The target is a bacterial glutaredoxin, a member of a family of small proteins involved in cellular redox chemistry. The site combines loops around a tryptophan and a proline, a short strand, and helices rich in acidic side chains.

Target sequence: MNDELKTKLDSLISQSQVMLFIKGTPEMPQCGFSARAMEMLIDAGIYFESFDILSDEDVRQGLKEYKSWPTYPQLYVKGELMGGVDIMQEMLEEGEFDELKEKLS

Starting antibody Fv: VH: EVQLLESGGGLVQPGGSLRLSCAASGFKFSLFIMSWVRQAPGKGLEWVSTIFWDEDSTYDAESVKGRFTISRDNSKNTLYLQMNSLRAEDTAVYYCAKLPRESGSELRKKRKFPWGQGTLVTVSS VL: QSALTQPRSVSGSPGQSVTISCTGTRSDVRSLDFVSWYQQHPGKAPKVIIYDVSRRPSGVPDRFSGSKSGNTASLTISGLQAEDEADYYCSARYGGGYLFGGGTKVTVL

Co-folded model of the target and the binder:
Amino acid sequence: MNDELKTKLDSLISQSQVMLFIKGTPEMPQCGFSARAMEMLIDAGIYFESFDILSDEDVRQGLKEYKSWPTYPQLYVKGELMGGVDIMQEMLEEGEFDELKEKLS
Amino acid sequence: EVQLLESGGGLVQPGGSLRLSCAASGFKFSLFIMSWVRQAPGKGLEWVSTIFWDEDSTYDAESVKGRFTISRDNSKNTLYLQMNSLRAEDTAVYYCAKLPRESGSELRKKRKFPWGQGTLVTVSS
Amino acid sequence: QSALTQPRSVSGSPGQSVTISCTGTRSDVRSLDFVSWYQQHPGKAPKVIIYDVSRRPSGVPDRFSGSKSGNTASLTISGLQAEDEADYYCSARYGGGYLFGGGTKVTVL
């Protein structure tokens, strides 16, 4: 991965305290898993920003390599990869989104 | 309660085929990464194959690539392993499992990683 | 040659501590990405006891601890008990899949 792409990925990851990489946009999700991830954050009352990885193939392939997470959605919190929809579902079931919301305020 | 129940094992001749199933219950199966792990009699654990929630993201161990195909039917909460061109060295107990792959941050305190009890595949003349 | 090397066996007396090493020997696995530890009693399925180097799943006692330094991850069992006698496997994330160590038999004397 070249330094220019790495710098761009770091900038995107840091764009918001909660940053979601998805297929599509919040207004027009292109994948049910991406839509589910957004729903979990919205229902938890957590502000997030998102990036449509279908809009930039370099970002799409770069993020898979950069954090060794080979699919989407990807959730980042304060620059750390939390995981995908599976980890988010576990967080929901264990009440861990409430803890996240507290740490963001 | 989370349950994973493998089935479809048995005795098969070299070169034959077998399809394993893993019935899942007690969790939202369709959203989770699932894996097959095998253990030959008296031997250690060997990862076989992994499938992500989107069904298109699959990864196979080199020892089974081209011969085994992992798949899932999210509507039936079932994981599959199609095994073709079986060899004697494929003899093992096959487990389906939810393996740890990512923890995130300190916020991830209550992780669970269920395994089935396994199904025996014996490849012998 | 296994990419993750574990000792074949370790032993200890009740109440003592034992440590099991897991070393990445190939250049592409030397950094040991996302290490997990599994316990397996005879005739039973494996159980995850440590993930992400040092974290414990729900229900795993705190006498099990994990660490990593350089190319080596370690599982330590303190306050050794008879039920800790089992086989233990390390695992690391590798590409889209996983690697397992060869396993270590823990004997409680």

Numbering runs sequentially along each chain rather than following an antibody scheme. Every structure and outcome here is a computer prediction, and none is a laboratory measurement. Each round is compared with the parent sequence, the best design up to that point.

## Round 1

With serine in place of heavy-chain Lys110 and glutamine in place of Arg111, predicted binding is weaker. No reliable pose emerges. In the parent, Lys110 touches target Glu94 and Glu96, and Arg111 forms a salt bridge with Glu90, so removing positive charge beside this acidic helix is a plausible cause.

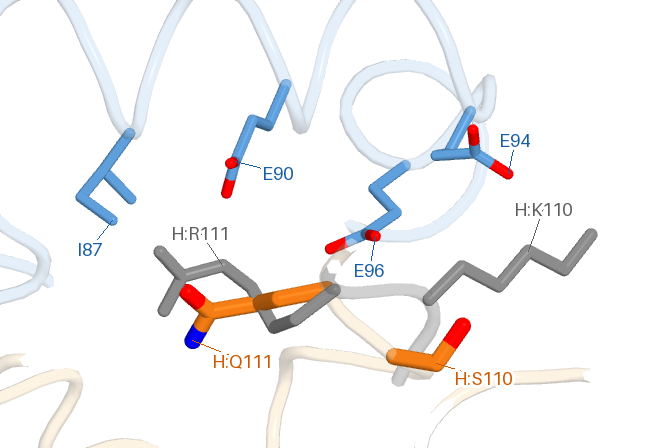
Heavy-chain positions 110 and 111 changing to serine and glutamine near target Glu90, Glu94 and Glu96, with old side chains gray, new ones orange and the target blue. In every panel, a dashed line is a polar contact in that particular model; only those that persist from model to model count as bonds in the text.

## Round 2

Tyrosine in place of heavy-chain Trp53, with lysine in place of Glu102, increases predicted affinity. Tyrosine keeps the packing against target Phe33 and Val85 and adds hydrogen bonds to Thr71 and Asp86, suiting a partly polar surface. Lys102 only grazes target Trp69, while heavy-chain Asp54 gains a salt bridge to target Lys23. Both mutations enter the parent sequence.

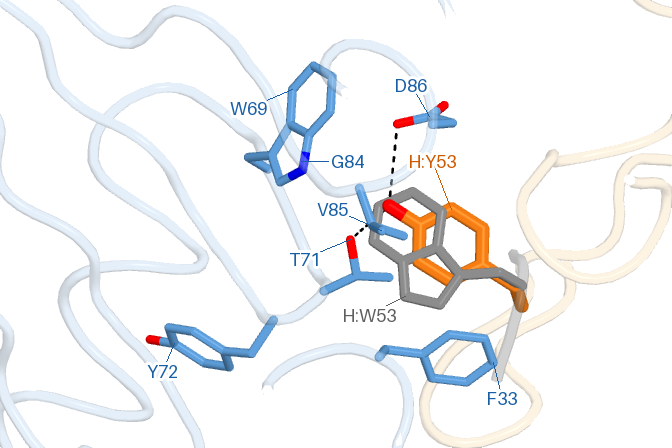
Tyrosine in place of heavy-chain Trp53, with target Phe33, Thr71, Val85 and Asp86.

## Round 3

Asparagine in place of heavy-chain Ile33 and phenylalanine in place of Arg101 are together expected to hurt. Position 33 remains marginal. Phe101 lies against target Trp69 and Pro70 but gives up arginine's salt bridge to Asp86, and heavy-chain Tyr53 loses its hydrogen bond there too.

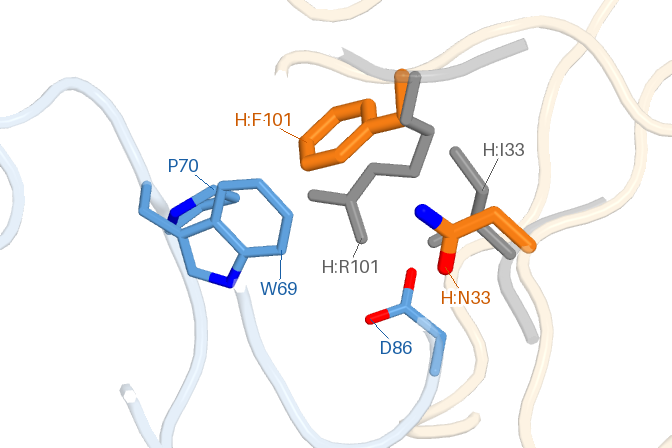
Heavy-chain Asn33 and Phe101 replacing isoleucine and arginine, with target Trp69, Pro70 and Asp86.

## Round 4

Serine in place of heavy-chain Asp54, with glutamine in place of Arg111, makes predicted binding much weaker. The complex cannot be placed with confidence. Both charges have partners in the parent: target Lys23 for the aspartate, Glu90 and Glu96 for the arginine.

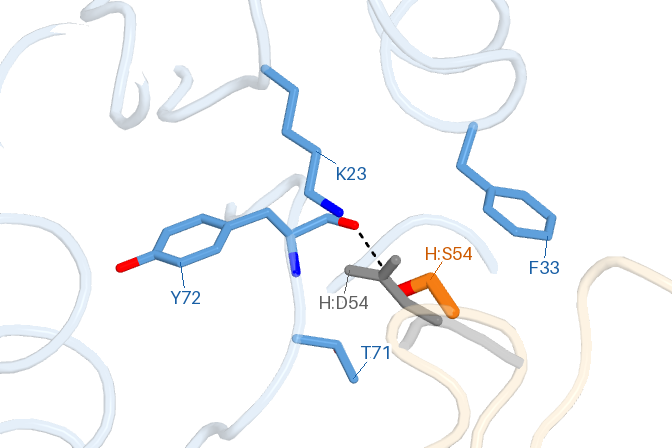
Serine in place of heavy-chain Asp54, with target Lys23, Thr71 and Tyr72.

## Round 5

Glutamate in place of heavy-chain Leu31 and serine in place of Phe32 are predicted to be very damaging, leaving no dependable pose. The original pair covers target Phe33, Val85 and the helix around Gln89. Polar replacements probably cannot supply that hydrophobic cover.

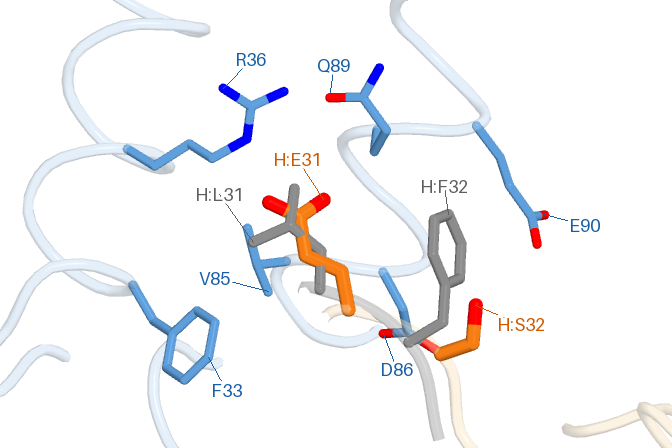
Heavy-chain Glu31 and Ser32 replacing leucine and phenylalanine, with target Phe33, Val85 and Gln89.

## Round 6

With glycine in place of heavy-chain Lys28 and threonine in place of Gly104, predicted affinity decreases sharply. Position 28 sheds its like-charge encounter with target Arg36, but also its packing on Gln89. Thr104 still bonds to target Leu81, though the backbone-to-backbone pairing is gone, perhaps because this loop needs glycine's flexibility.

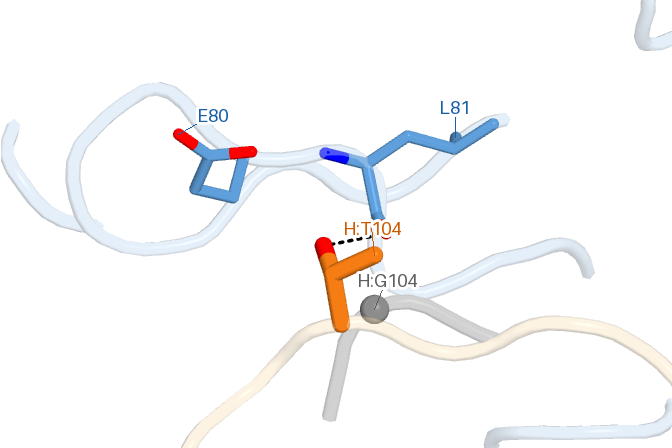
Threonine in place of heavy-chain Gly104, with target Glu80 and Leu81.

## Round 7

Tyrosine in place of heavy-chain Lys28, alongside valine in place of Arg101, is expected to hurt badly. Tyr28 preserves the contact with target Gln89. Val101 retains Trp69 but loses Asp86 without reaching anything new, and heavy-chain Ser103 loses its bond to the backbone of target Met82.

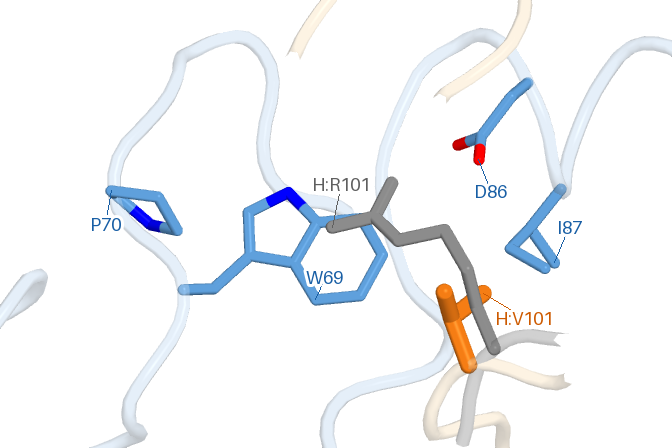
Valine in place of heavy-chain Arg101, with target Trp69 and Asp86.

## Round 8

Arginine in place of heavy-chain Phe32 and serine in place of Asp54 leave predicted binding far weaker. Arg32 finds a salt bridge to target Glu93 but abandons Asp86 and Gln89. Ser54 merely brushes target Phe33, losing the aspartate's contacts with Lys23, Thr71 and Tyr72.

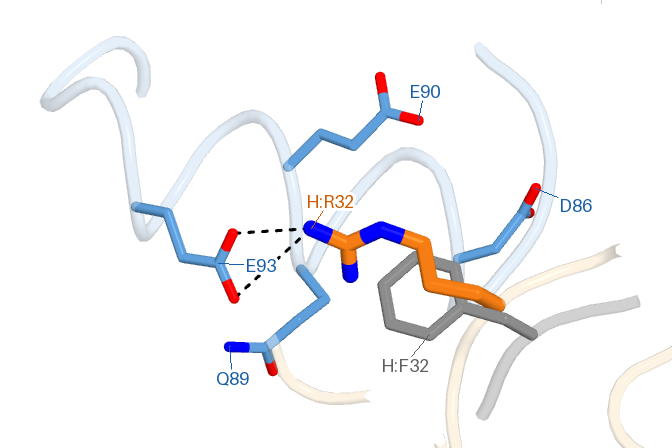
Arginine in place of heavy-chain Phe32, with target Asp86, Gln89, Glu90 and Glu93.

## Round 9

Asparagine in place of heavy-chain Ile33, with serine in place of Gly104, decreases predicted affinity. Asn33 makes no lasting contact, though isoleucine made little. Ser104 rests on target Met82 instead of pairing with the Leu81 backbone, again suggesting that glycine fits this strand better.

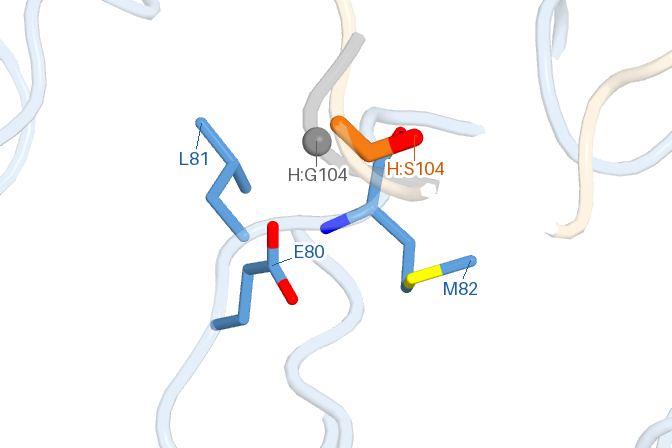
Serine in place of heavy-chain Gly104, with target Leu81 and Met82.

## Round 10

Arginine in place of heavy-chain Phe32 and lysine in place of Arg101 are predicted to be damaging. Arg32 pairs with target Glu90 and Glu93 at the expense of the ring's packing. Lys101 keeps Trp69 contact but misses Asp86: conserving a charge does not guarantee its salt bridge.

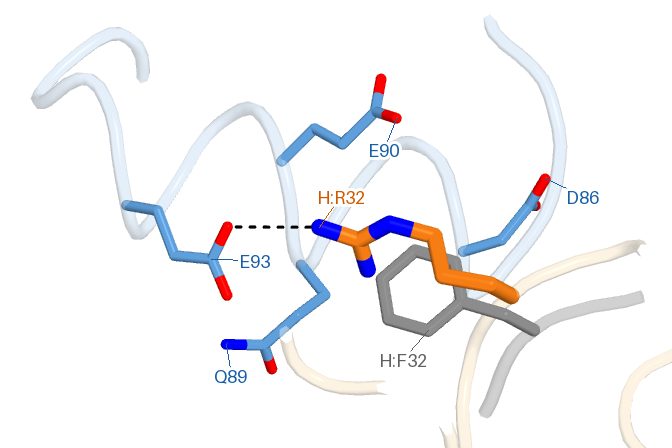
Arginine in place of heavy-chain Phe32, with target Gln89, Glu90 and Glu93.

## Round 11

With glutamate in place of heavy-chain Tyr53 and glutamine in place of Arg111, predicted binding weakens. Glu53 still bonds to target Thr71 but loses Asp86, whose charge may repel it. Gln111 makes no salt bridges; heavy-chain Arg108 takes over target Glu90 and Glu96, apparently without making up the difference.

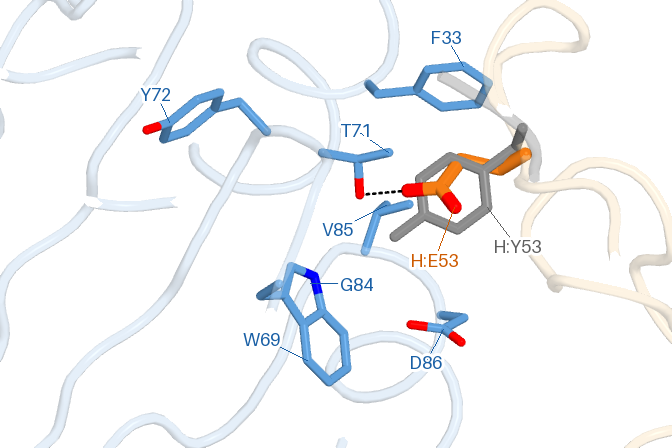
Glutamate in place of heavy-chain Tyr53, with target Phe33, Thr71, Val85 and Asp86.

## Round 12

Glutamine in place of heavy-chain Leu31, plus tryptophan in place of Gly104, lowers predicted affinity greatly. The pose is unresolved. Glutamine may suit target Phe33 and Val85 poorly, and a bulky ring could obstruct the backbone approach to Leu81.

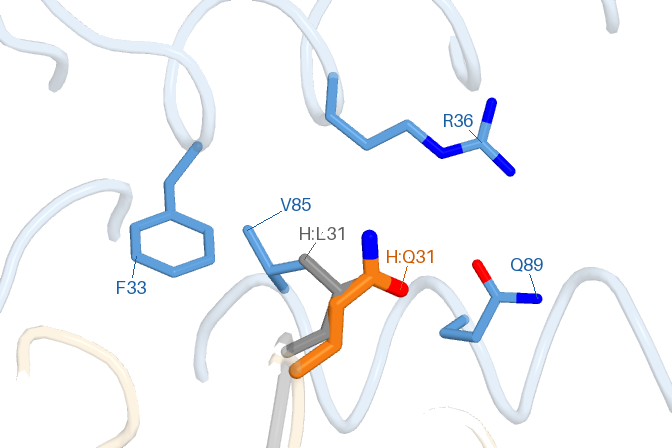
Glutamine in place of heavy-chain Leu31, with target Phe33, Val85 and Gln89.

## Round 13

Asparagine in place of heavy-chain Asp54 and arginine in place of Gly104 are expected to hurt severely. Again the placement is unreliable. Asparagine keeps aspartate's shape without the charge that complements target Lys23, but crowding near Leu81 could equally be responsible.

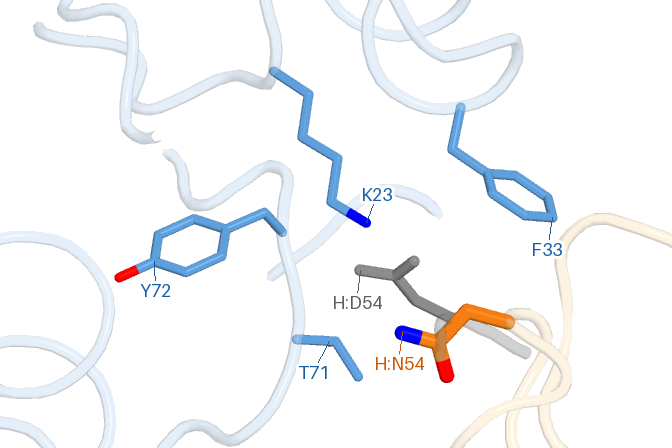
Asparagine in place of heavy-chain Asp54, with target Lys23, Thr71 and Tyr72.

## Round 14

Phenylalanine in place of heavy-chain Arg101, with glutamate in place of Lys102, is predicted to be advantageous. Phe101 trades target Asp86 for Pro70 while keeping Trp69, and heavy-chain Ser103 gains contacts with target Leu81. The restored Glu102 hardly meets the target. Phe101 makes the same contacts as in round 3, so they alone cannot explain the different result. Both mutations are carried forward.

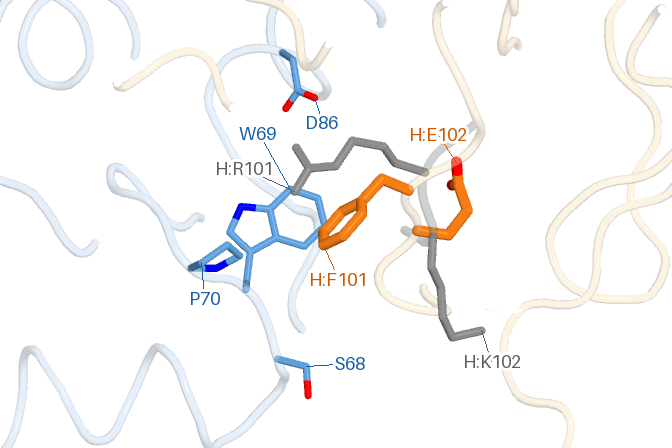
Heavy-chain Phe101 and Glu102 replacing arginine and lysine, with target Trp69, Pro70 and Asp86.

## Round 15

Tryptophan in place of heavy-chain Phe32 and tyrosine in place of Arg111 make predicted binding much weaker. Despite its size, Trp32 only skims target Asp86 and Glu90, suggesting a poorer fit. Tyr111 stays against target Ile87 but cannot form the salt bridge to Glu90.

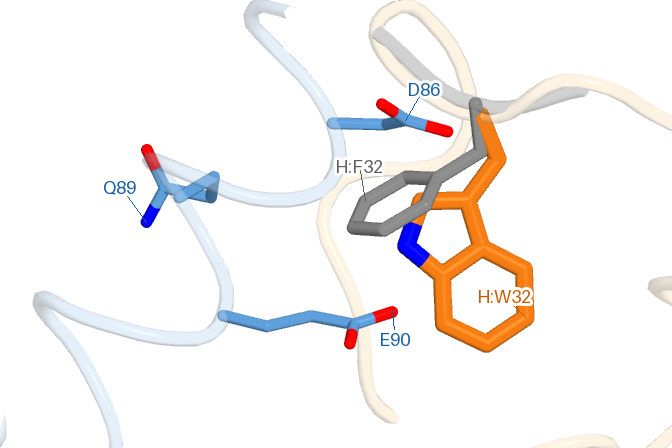
Tryptophan in place of heavy-chain Phe32, with target Asp86, Gln89 and Glu90.

## Round 16

With asparagine in place of heavy-chain Ile33 and leucine in place of Arg108, predicted binding is stronger. Leu108 gives up target Met82 and nestles against Ile87 and Met91, a natural hydrophobic match. Asn33 stays peripheral, making leucine the likelier contributor, though it is never tested alone. This pair joins the parent sequence.

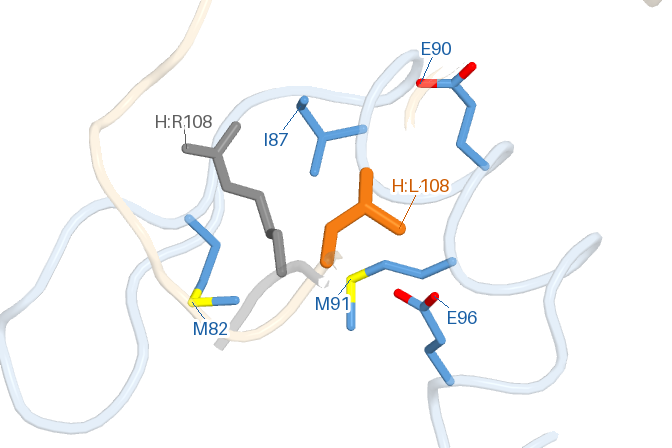
Leucine in place of heavy-chain Arg108, with target Met82, Ile87 and Met91.

## Round 17

Alanine in place of heavy-chain Asp54, with asparagine in place of Lys110, decreases predicted affinity steeply. Ala54 touches target Phe33 and Thr71 but forfeits the Lys23 salt bridge present in this parent, and heavy-chain Tyr53 loses hold of Thr71. Asn110 keeps target Glu94 contact but loses the backbone bond to Glu96.

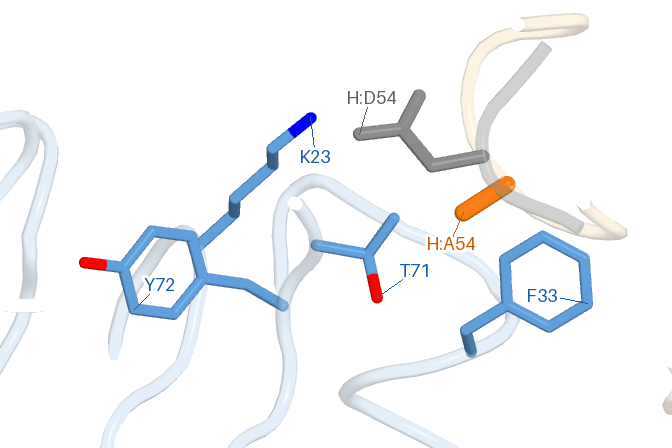
Alanine in place of heavy-chain Asp54, with target Lys23, Phe33 and Thr71.

## Round 18

Aspartate in place of heavy-chain Phe101 and methionine in place of Ser103 are predicted to be highly damaging. No trustworthy pose results. Aspartate probably matches target Trp69 and Pro70 poorly, and methionine lacks serine's hydroxyl for bonding to the backbone of Leu81 and Met82.

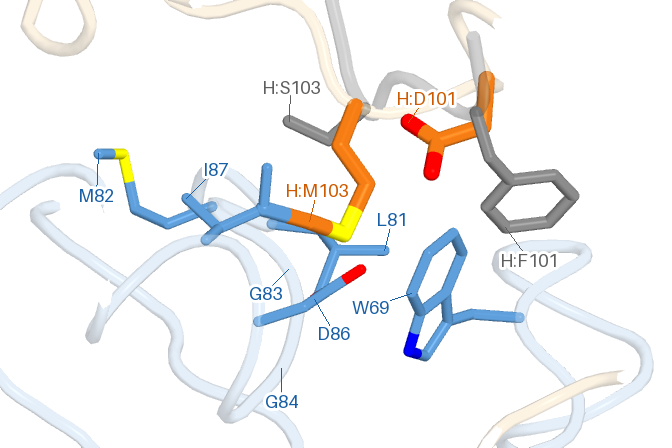
Heavy-chain Asp101 and Met103 replacing phenylalanine and serine, with target Trp69, Leu81 and Met82.

## What the target wants

The best design is the one from round 16, with a confidently modelled interface and predicted binding far stronger than at the start. It differs from the starting Fv by heavy-chain Asn33, Tyr53, Phe101 and Leu108.

Final sequence: VH: EVQLLESGGGLVQPGGSLRLSCAASGFKFSLFNMSWVRQAPGKGLEWVSTIFYDEDSTYDAESVKGRFTISRDNSKNTLYLQMNSLRAEDTAVYYCAKLPFESGSELLKKRKFPWGQGTLVTVSS VL: QSALTQPRSVSGSPGQSVTISCTGTRSDVRSLDFVSWYQQHPGKAPKVIIYDVSRRPSGVPDRFSGSKSGNTASLTISGLQAEDEADYYCSARYGGGYLFGGGTKVTVL

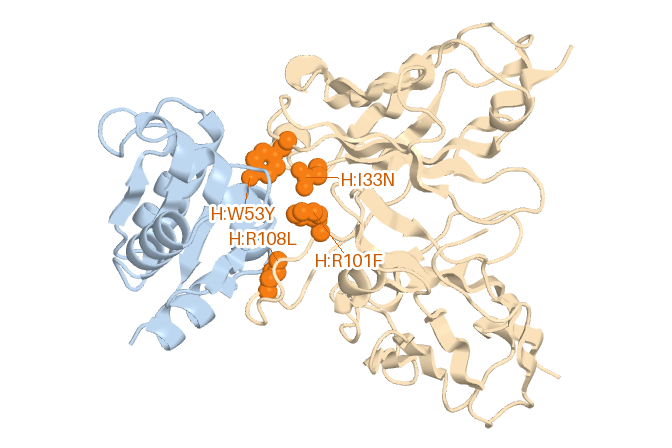
The final complex, target pale blue and binder pale orange, with side chains that differ from the start as orange spheres.

The heavy chain carries nearly all of the interface, with light-chain Arg93 adding a hydrogen bond to the backbone of target Ser68. Because mutations come in pairs, preferences at single positions are inferences.

The predictions favor well-fitted nonpolar and aromatic side chains on the heavy chain: Leu31 against target Phe33, Phe32 along the helix at Gln89, Phe101 on Trp69 and Pro70, and Leu108 on Ile87 and Met91. Heavy-chain Tyr53 combines such packing with a hydrogen bond to target Thr71.

They also favor complementary charges, with heavy-chain Asp54 facing target Lys23 and the basic stretch around heavy-chain Lys110 and Arg111 facing Glu90, Glu94 and Glu96. Small residues, heavy-chain Ser103 and Gly104, suit the strand at target Leu81 and Met82.

On this evidence, avoid neutralizing those charges, enlarging heavy-chain positions 103 and 104, or putting polar residues at 31 and 32, even when a replacement offers a new salt bridge.